The starting design was an antibody Fv directed at the pyocin activator protein PrtN of Snodgrassella alvi. All structures and binding effects described here were predicted by computation, and none were measured.

Target sequence: MKKYDYKPAIPLNVVIEDWFPDLTFATAKKKAAKQQLPFPVFKIRPSNKAPYMVRILDLANTLKRTSDVAVEDWTSMHI

Starting design: VH: EVQLVQSGAEVKKPGESLKISCKGSGITSKFDGIGWVRQMPGKGLEWMGIIFPGSSRTRYSPSFQGQVTISADKSITTAYLQWSSLKASDTAMYYCARLGLVYLLDYWGQGTLVTVSS VL: DIVMTQTPLSSPVTLGQPASISCRSSQSLLMVPNFDLLSWLQQRPGQPPRLLIFKVSNRFSGVPDRFSGSGAGTDFTLKISRVEAEDVGVYYCMQNLQLPLTFGGGTKVEIK

This is the structural model for those sequences.
């Protein structure tokens, strides 16, 4: 993805700033620790100080899926 | 159901202050923002900026940075667009719109006409 | 900023005939393969804009199937298969890839 210089993963704070700006980063870190974000996260090392990372493909799939939920509201109106 | 209801039309003189409002109901999607769009008479649409209620973060278009103030109340049900000193060039229709994920402007308010004339 | 350019500026059409509106962006709107972040808005006379199409080709809730979108990268098209009287208004494309959000200049569809 050109926006991120074709990197396969980016830090959680960049993801939140770009795509989930309604969350503070403090809240996002708490959700990450509880596996409560709508996308998977990982750490390069098993350390509390290691930053959470997000794979670009997982981010894109999450954003795509969220857009499809809006279409789903339209579909349920026709049943 | 999402509804955005804006405050009524305004007739003002240059130099006066103004604050218009956008009240949302039925906002159920995570990561909602409330954005403001200007439409000058006979012209197209211009994105002014947005507030994200969950973080209280605001983002402005470079063209509007420092020209207006976007805010929301503590209940996060009402967003505001505010001028400290109106100019005649501020005469326009102002829309609020909900910003969903992927920056989608999916639901729009009815508009607030602001007329600034001497 | 991503510049959005629409053509034509005005599209007079006979009732029941098709209309086609073009939108070009100054840079690719592709996030990942097959995921371009482009939307279409309709503004009827005296009304606020409303969302018609998102993600290039997905119709928003309540939008009739005579509206269709296509394209990728930097070139996108909105088509109305058979124009009805209620379709009169101005149509805008908009990019959803990044802030600031930017709009095309609009295309006025009118009955001739």
């Amino acid at each position: 993805m050109k926006k991120y210089d074709y990197k396969p993963a980016i830090p959680l704070n960049v993801v939140i700033e770009d795509w989930f700006p309604d969350l503070t980063f403090a809240t996002a870190k708490k959700k990450a620790a509880k596996q409560q974000l709508p996308f998977p996260v990982f750490k390069i090392r098993p350390s509390n100080k290691a930053p959470y990372m997000v794979r670009i493909l997982d981010l894109a799939n999450t954003l795509k899926r969220t857009s499809d939920v809006a279409v789903e509201d339209w579909t349920s109106m026709h049943i | 159901e999402v509804q955005l209801v804006q405050s009524g039309a305004e007739v003002k003189k240059p130099g006066e202050s103004l604050k218009i409002s956008c009240k949302g109901s039925g906002i159920t999607s995570k990561f909602d923002g409330i954005g403001w769009v200007r439409q000058m008479p006979g012209k197209g649409l211009e994105w002014m900026g947005i507030i994200f209620p969950g973080s209280s973060r605001t983002r402005y278009s470079p063209s509007f940075q420092g020209q207006v103030t976007i805010s929301a109340d503590k209940s996060i049900t009402t967003a505001y667009l505010q001028w400290s000193s109106l100019k005649a060039s501020d005469t326009a229709m102002y829309y609020c719109a909900r910003l969903g994920l992927v920056y989608l402007l999916d639901y729009w308010g009815q508009g607030t006409l602001v007329t600034v004339s001497s | 900023d991503i510049v959005m350019t629409q053509t034509p500026l005005s599209s007079p059409v006979t009732l029941g005939q098709p209309a086609s509106i073009s939108c070009r962006s100054s840079q690719s709107l592709l996030m990942v393969p097959n995921f371009d972040l482009l939307s279409w808005l309709q503004q009827r006379p005296g009304q606020p804009p409303r969302l018609l199409i998102f993600k290039v080709s997905n119709r928003f809730s309540g939008v009739p199937d005579r509206f269709s979108g296509s394209g990728a990268g930097t070139d996108f098209t909105l088509k109305i298969s058979r124009v009805e009287a209620e379709d009169v208004g101005v149509y805008y494309c908009m990019q959803n890839l990044q802030l600031p959000l930017t709009f095309g200049g609009g295309t006025k569809v009118e009955i001739k």

Residues are numbered sequentially along each chain. The heavy chain met the target loop from F20 to L23, while its CDR-H3 reached target D18, W19, L63 and T66. The light chain laid CDR-L1 against a largely hydrophobic patch around target W19, A60 and L63, and light-chain K55 paired with target D68.

## Variant 1

Heavy-chain V102->F + Y103->N replaced a valine resting on target L63 and a tyrosine that touched target W19 and hydrogen-bonded to the D18 backbone. The variant was a poorer predicted binder than its parent, the starting design. It could not be placed reliably, so neither replacement could be singled out.

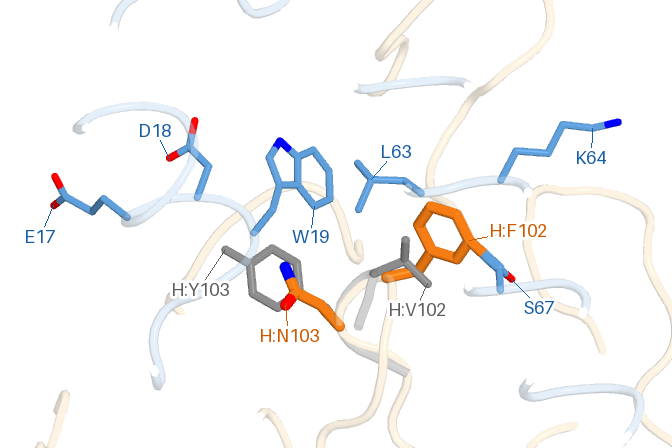
Heavy-chain V102->F + Y103->N near target D18, W19 and L63, with old side chains gray, new ones orange and target residues blue. In every panel, a dashed line is a polar contact in that particular model; the text follows the consensus of the predictions, so the two can differ.

## Variant 2

Light-chain V32->S + K55->D changed a valine touching target A60 and the lysine that met target S67 and D68. The pair underperformed in silico, with no dependable pose. Lost hydrophobic contact or repulsion from target D68 could have contributed.

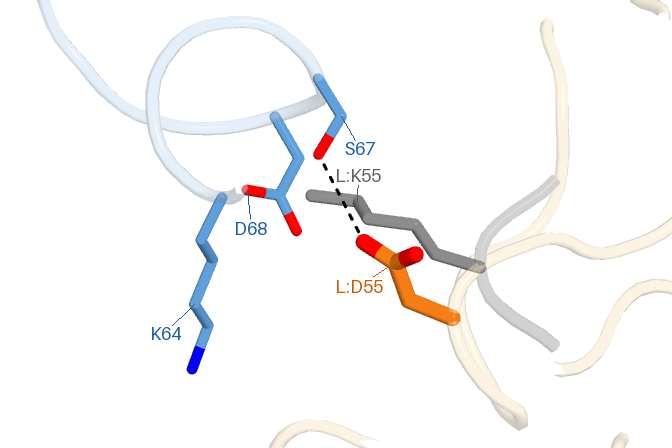
Light-chain K55->D near target K64, S67 and D68.

## Variant 3

Heavy-chain F52->S removed a ring lying against target P21 and D22. The variant scored about level with the parent and was not kept. Serine still touched target P21. Gains elsewhere, including a hydrogen bond from heavy-chain R57 to the target F20 backbone, may have offset lost packing against target F20 and L23.

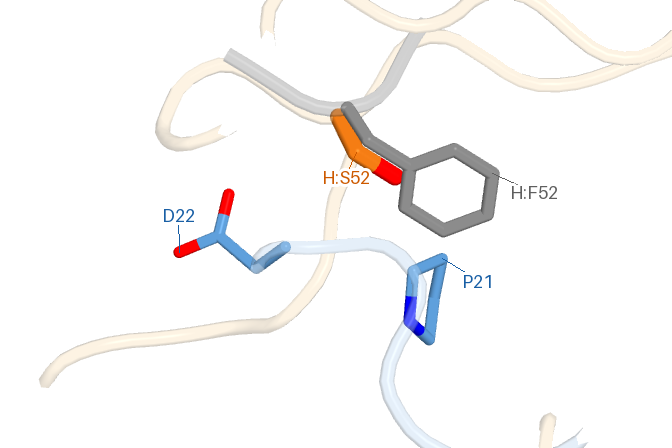
Heavy-chain F52->S beside target P21 and D22.

## Variant 4

Heavy-chain L104->Q altered a CDR-H3 residue with no persistent target contact. Predicted binding was essentially unchanged, and the parent stayed. Glutamine did not engage the target either, which probably explains the tolerance.

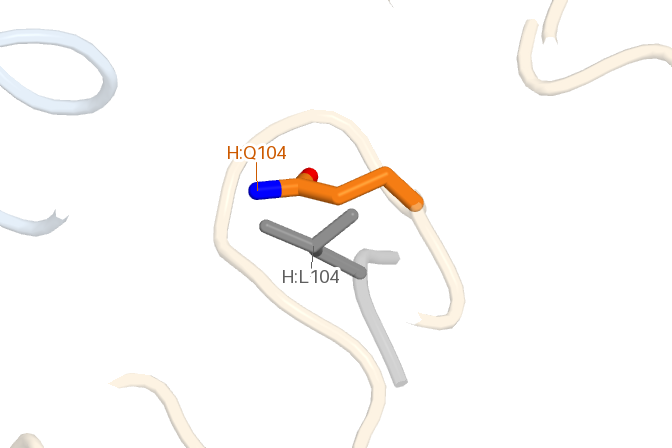
Heavy-chain L104->Q, with no target residue close enough to draw.

## Variant 5

Heavy-chain S55->Y enlarged a CDR-H2 serine that hydrogen-bonded to the backbone of target P21 and D22. The result was inferior by the score, and its placement was uncertain. Such a close approach to the target backbone probably left little room for a ring.

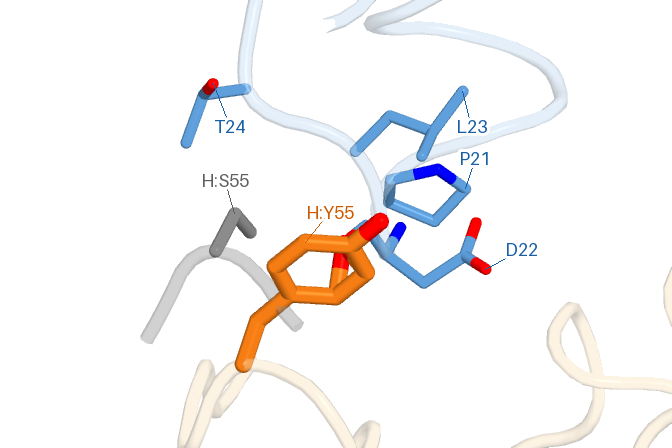
Heavy-chain S55->Y beside target P21 through T24.

## Variant 6

In light-chain L30->E + N34->G, the leucine had no lasting target contact and the asparagine only grazed target K64. This variant outperformed in silico and became the parent. The new residues were no more engaged than the old, but light-chain F35 gained contact with target A60. CDR-L1 may have settled differently, through either replacement or both.

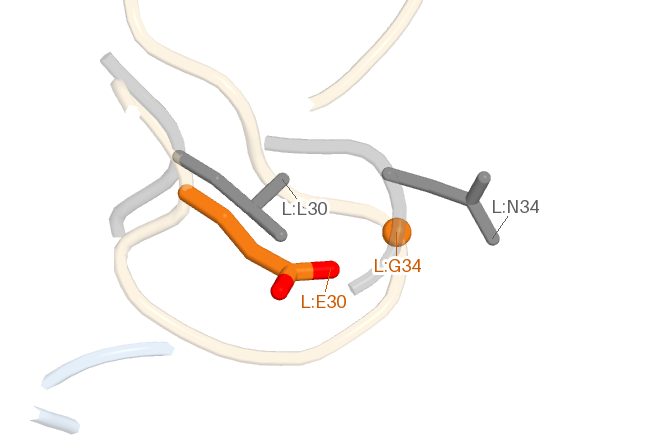
Light-chain L30->E + N34->G, with no target residue close enough to draw.

## Variant 7

Light-chain M31->Y + K55->D replaced a methionine nestled among target M1, W19, L59, A60 and L63, along with the lysine bonded to target S67 and D68. This was a far poorer predicted binder, lacking a reliable pose. A rigid ring may have crowded the methionine's site while aspartate repelled target D68.

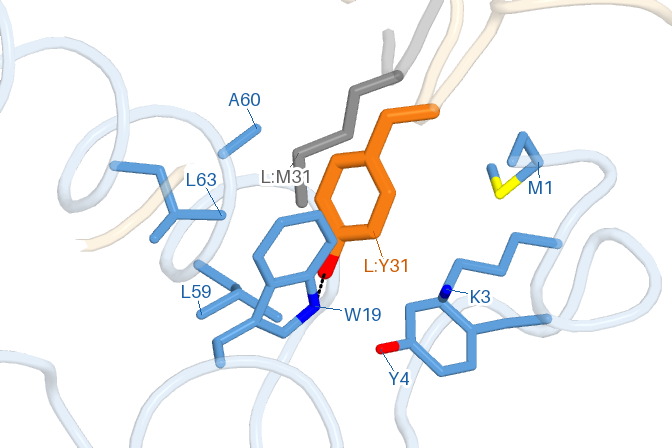
Light-chain M31->Y among target M1, W19, L59, A60 and L63.

## Variant 8

Light-chain F35->T took away a ring spanning target A60, L63 and K64. The variant underperformed in silico, and no clear binding arrangement emerged. Threonine was probably too small and polar to cover that face of the helix.

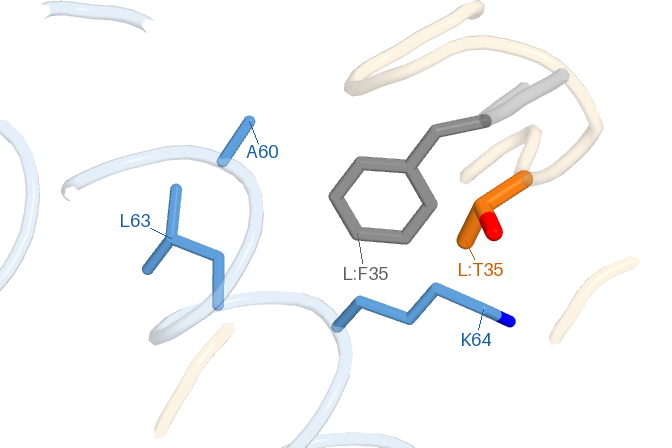
Light-chain F35->T beside target A60, L63 and K64.

## Variant 9

Heavy-chain F52->S was made in the current parent, where the ring still lay against target P21 and D22. The variant was superior by the score and was carried forward. Serine kept both contacts. Heavy-chain K30 formed a salt bridge with target D22, heavy-chain D32 reached target P21, and heavy-chain R57 bonded to the target F20 backbone, although heavy-chain Y103 left target W19. The smaller residue may have let its neighbours approach, but the contacts do not settle why it helped only in this parent.

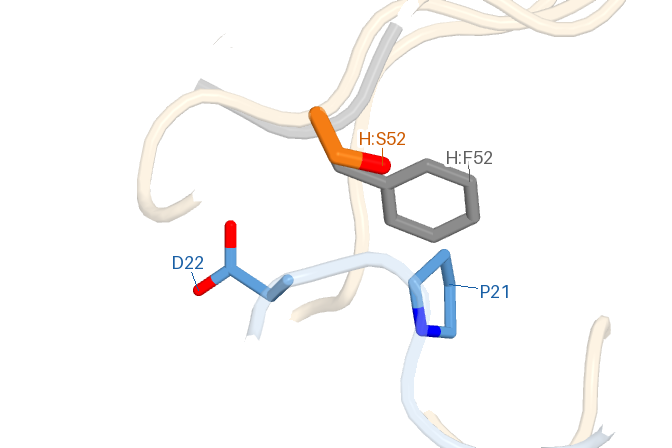
Heavy-chain F52->S next to target P21 and D22.

## Variant 10

Light-chain G34->P changed a glycine that made no consistent target contact. The variant was far inferior by the score and could not be positioned with confidence. Proline restricts the backbone and may have distorted the loop carrying light-chain M31 and F35.

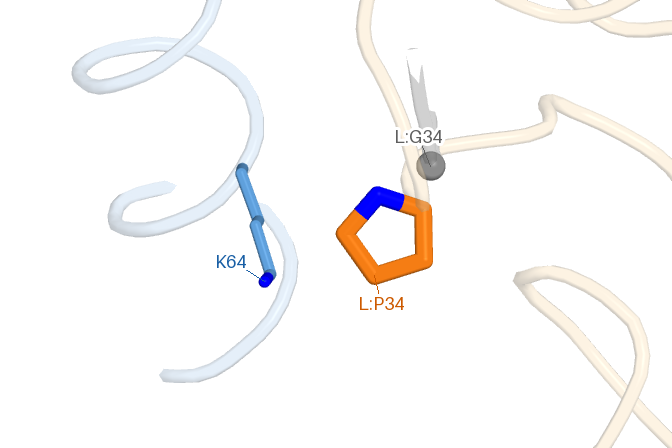
Light-chain G34->P near target K64.

## Variant 11

Heavy-chain Y103->R + light-chain M31->Y replaced the tyrosine contacting target D18 and P21 and the methionine in the hydrophobic patch. The pair underperformed heavily in silico. Arginine kept the hydrogen bond to the target D18 backbone and touched target W19, but approached the like-charged target K3. The new tyrosine bonded backbone to backbone with target M1 and reached target K3 and Y4, while missing target L59. Repulsion, altered packing or both could have been responsible.

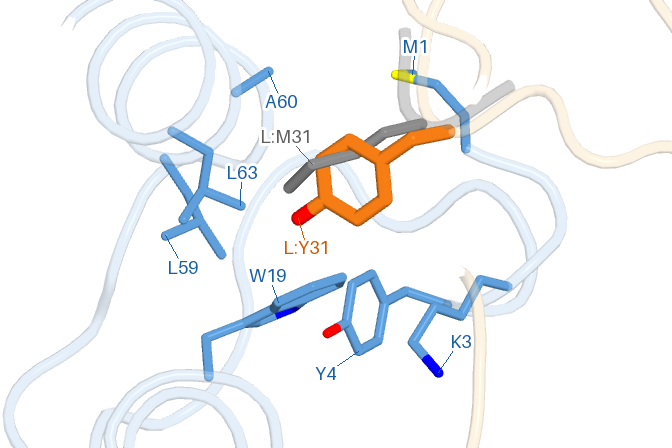
Light-chain M31->Y among target M1, K3, Y4, W19 and L63.

## Variant 12

Heavy-chain Y103->K exchanged the same tyrosine, which touched target P21 and hydrogen-bonded to the target D18 backbone. This was a better predicted binder and became the parent. Lysine preserved the bond and lay against target W19, though heavy-chain K30 lost its salt bridge. Its flexible, positively charged chain may suit a tryptophan next to acidic residues. Positive charge here was therefore unlikely to explain variant 11 by itself.

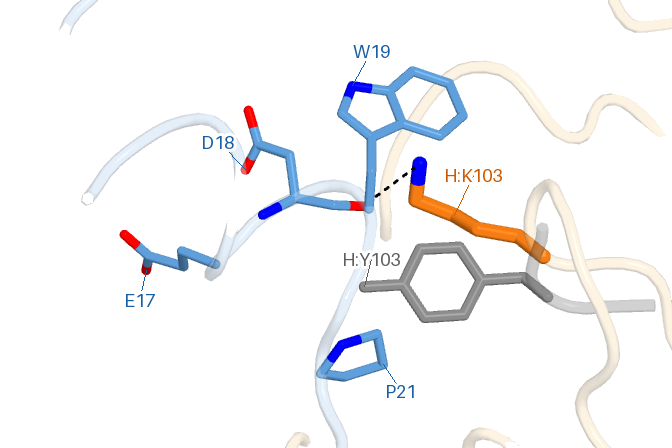
Heavy-chain Y103->K near target E17, D18, W19 and P21.

## Variant 13

Heavy-chain K30->H + L104->Q altered two residues then without stable target contacts. The variant outperformed in silico, and both replacements were kept. Histidine met target M77, while glutamine remained unengaged. Heavy-chain R57 reached target F25 and light-chain V32 reached target I56, although heavy-chain R59 neared the positive target K3. The added packing plausibly helped, but histidine was never tested alone.

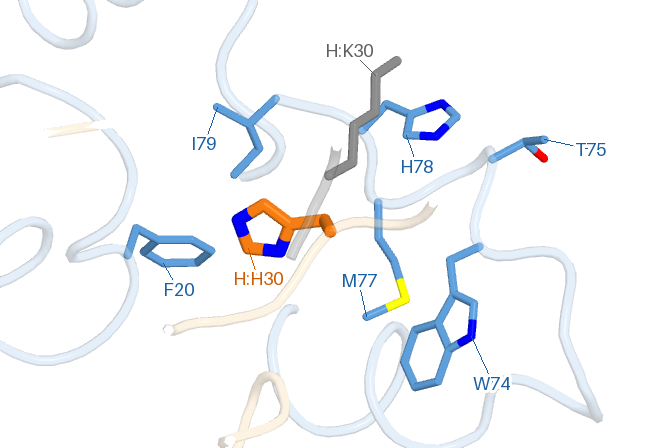
Heavy-chain K30->H near target W74, M77 and H78.

## Variant 14

Light-chain K55->D, now alone, replaced the lysine that hydrogen-bonded to target S67 and formed a salt bridge with target D68. The variant was inferior by the score. Aspartate kept the hydrogen bond but set a negative charge beside target D68, and some heavy-chain contacts disappeared. Turning attraction into repulsion was the likely cause.

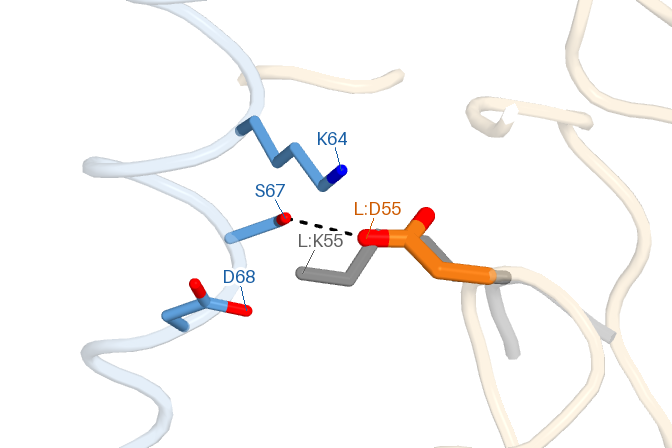
Light-chain K55->D beside target S67 and D68.

## Variant 15

Heavy-chain R59->K + light-chain N96->L changed an arginine that paired with target D18 and bonded to the target E17 backbone, plus an asparagine that brushed target W19. The result was a much poorer predicted binder. Lysine only skimmed target E17, and leucine found no regular partner. Losing arginine's reach and hydrogen bonding offers a plausible reason, though the leucine may also have mattered.

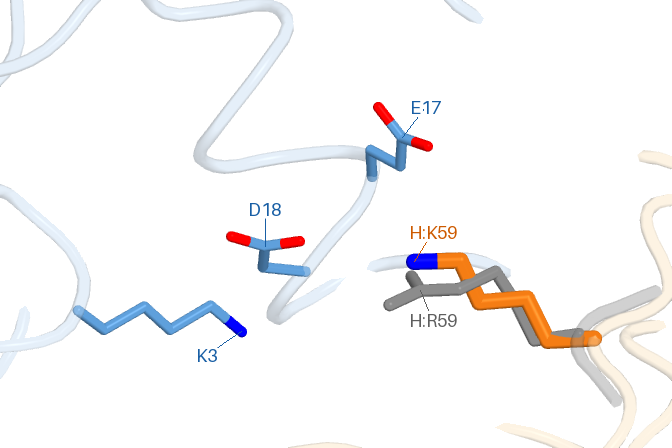
Heavy-chain R59->K near target K3, E17 and D18.

## Variant 16

Heavy-chain S29->M + light-chain F35->P replaced a serine in marginal contact with target E72 and H78 and the ring covering target A60, L63 and K64. The variant was far inferior by the score, with no trustworthy pose. Losing the ring probably hurt, as in variant 8, but proline's rigidity or the methionine could have added to the cost.

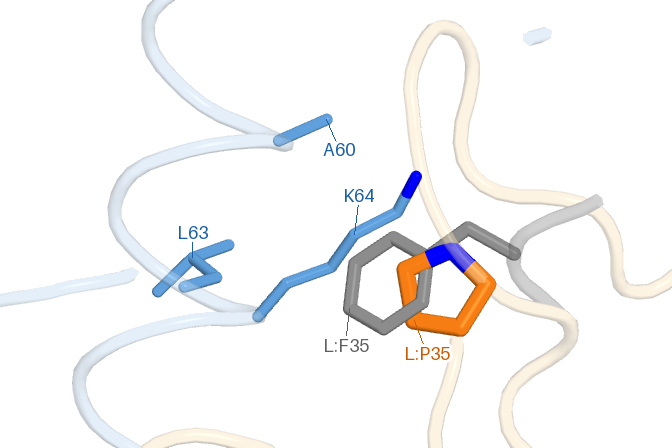
Light-chain F35->P, laid onto the parent's pose, beside target A60, L63 and K64.

## What the predictions favor

Variant 13 was the best design overall and a far better predicted binder than the start, with a confidently modelled interface. It carried heavy-chain K30->H + F52->S + Y103->K + L104->Q and light-chain L30->E + N34->G.

Final design: VH: EVQLVQSGAEVKKPGESLKISCKGSGITSHFDGIGWVRQMPGKGLEWMGIISPGSSRTRYSPSFQGQVTISADKSITTAYLQWSSLKASDTAMYYCARLGLVKQLDYWGQGTLVTVSS VL: DIVMTQTPLSSPVTLGQPASISCRSSQSLEMVPGFDLLSWLQQRPGQPPRLLIFKVSNRFSGVPDRFSGSGAGTDFTLKISRVEAEDVGVYYCMQNLQLPLTFGGGTKVEIK

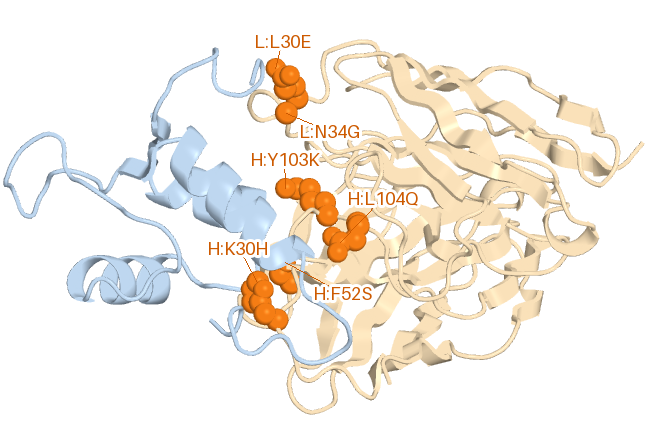
The whole final complex, with the target pale blue, the binder pale orange and side chains that differ from the start as orange spheres.

On the light chain, the predictions favor hydrophobic cover for target W19, A60 and L63, supplied by a flexible methionine at 31 and an aromatic ring at 35. They also favor a positive residue at light-chain 55, facing target D68.

On the heavy chain, they favor small serines at 52 and 55 against target P21 and D22, and lysine at 103 beside target D18 and W19. The best model also used heavy-chain R57 to bond to the target loop's backbone, heavy-chain R59 to pair with target D18, and heavy-chain H30 to reach target M77.

They disfavor a bulky ring at heavy-chain 55, an acid at light-chain 55, proline at light-chain 34 and loss of the ring at light-chain 35. Tyrosine at light-chain 31 and lysine at heavy-chain 59 also warrant caution, although each was tested only alongside another replacement.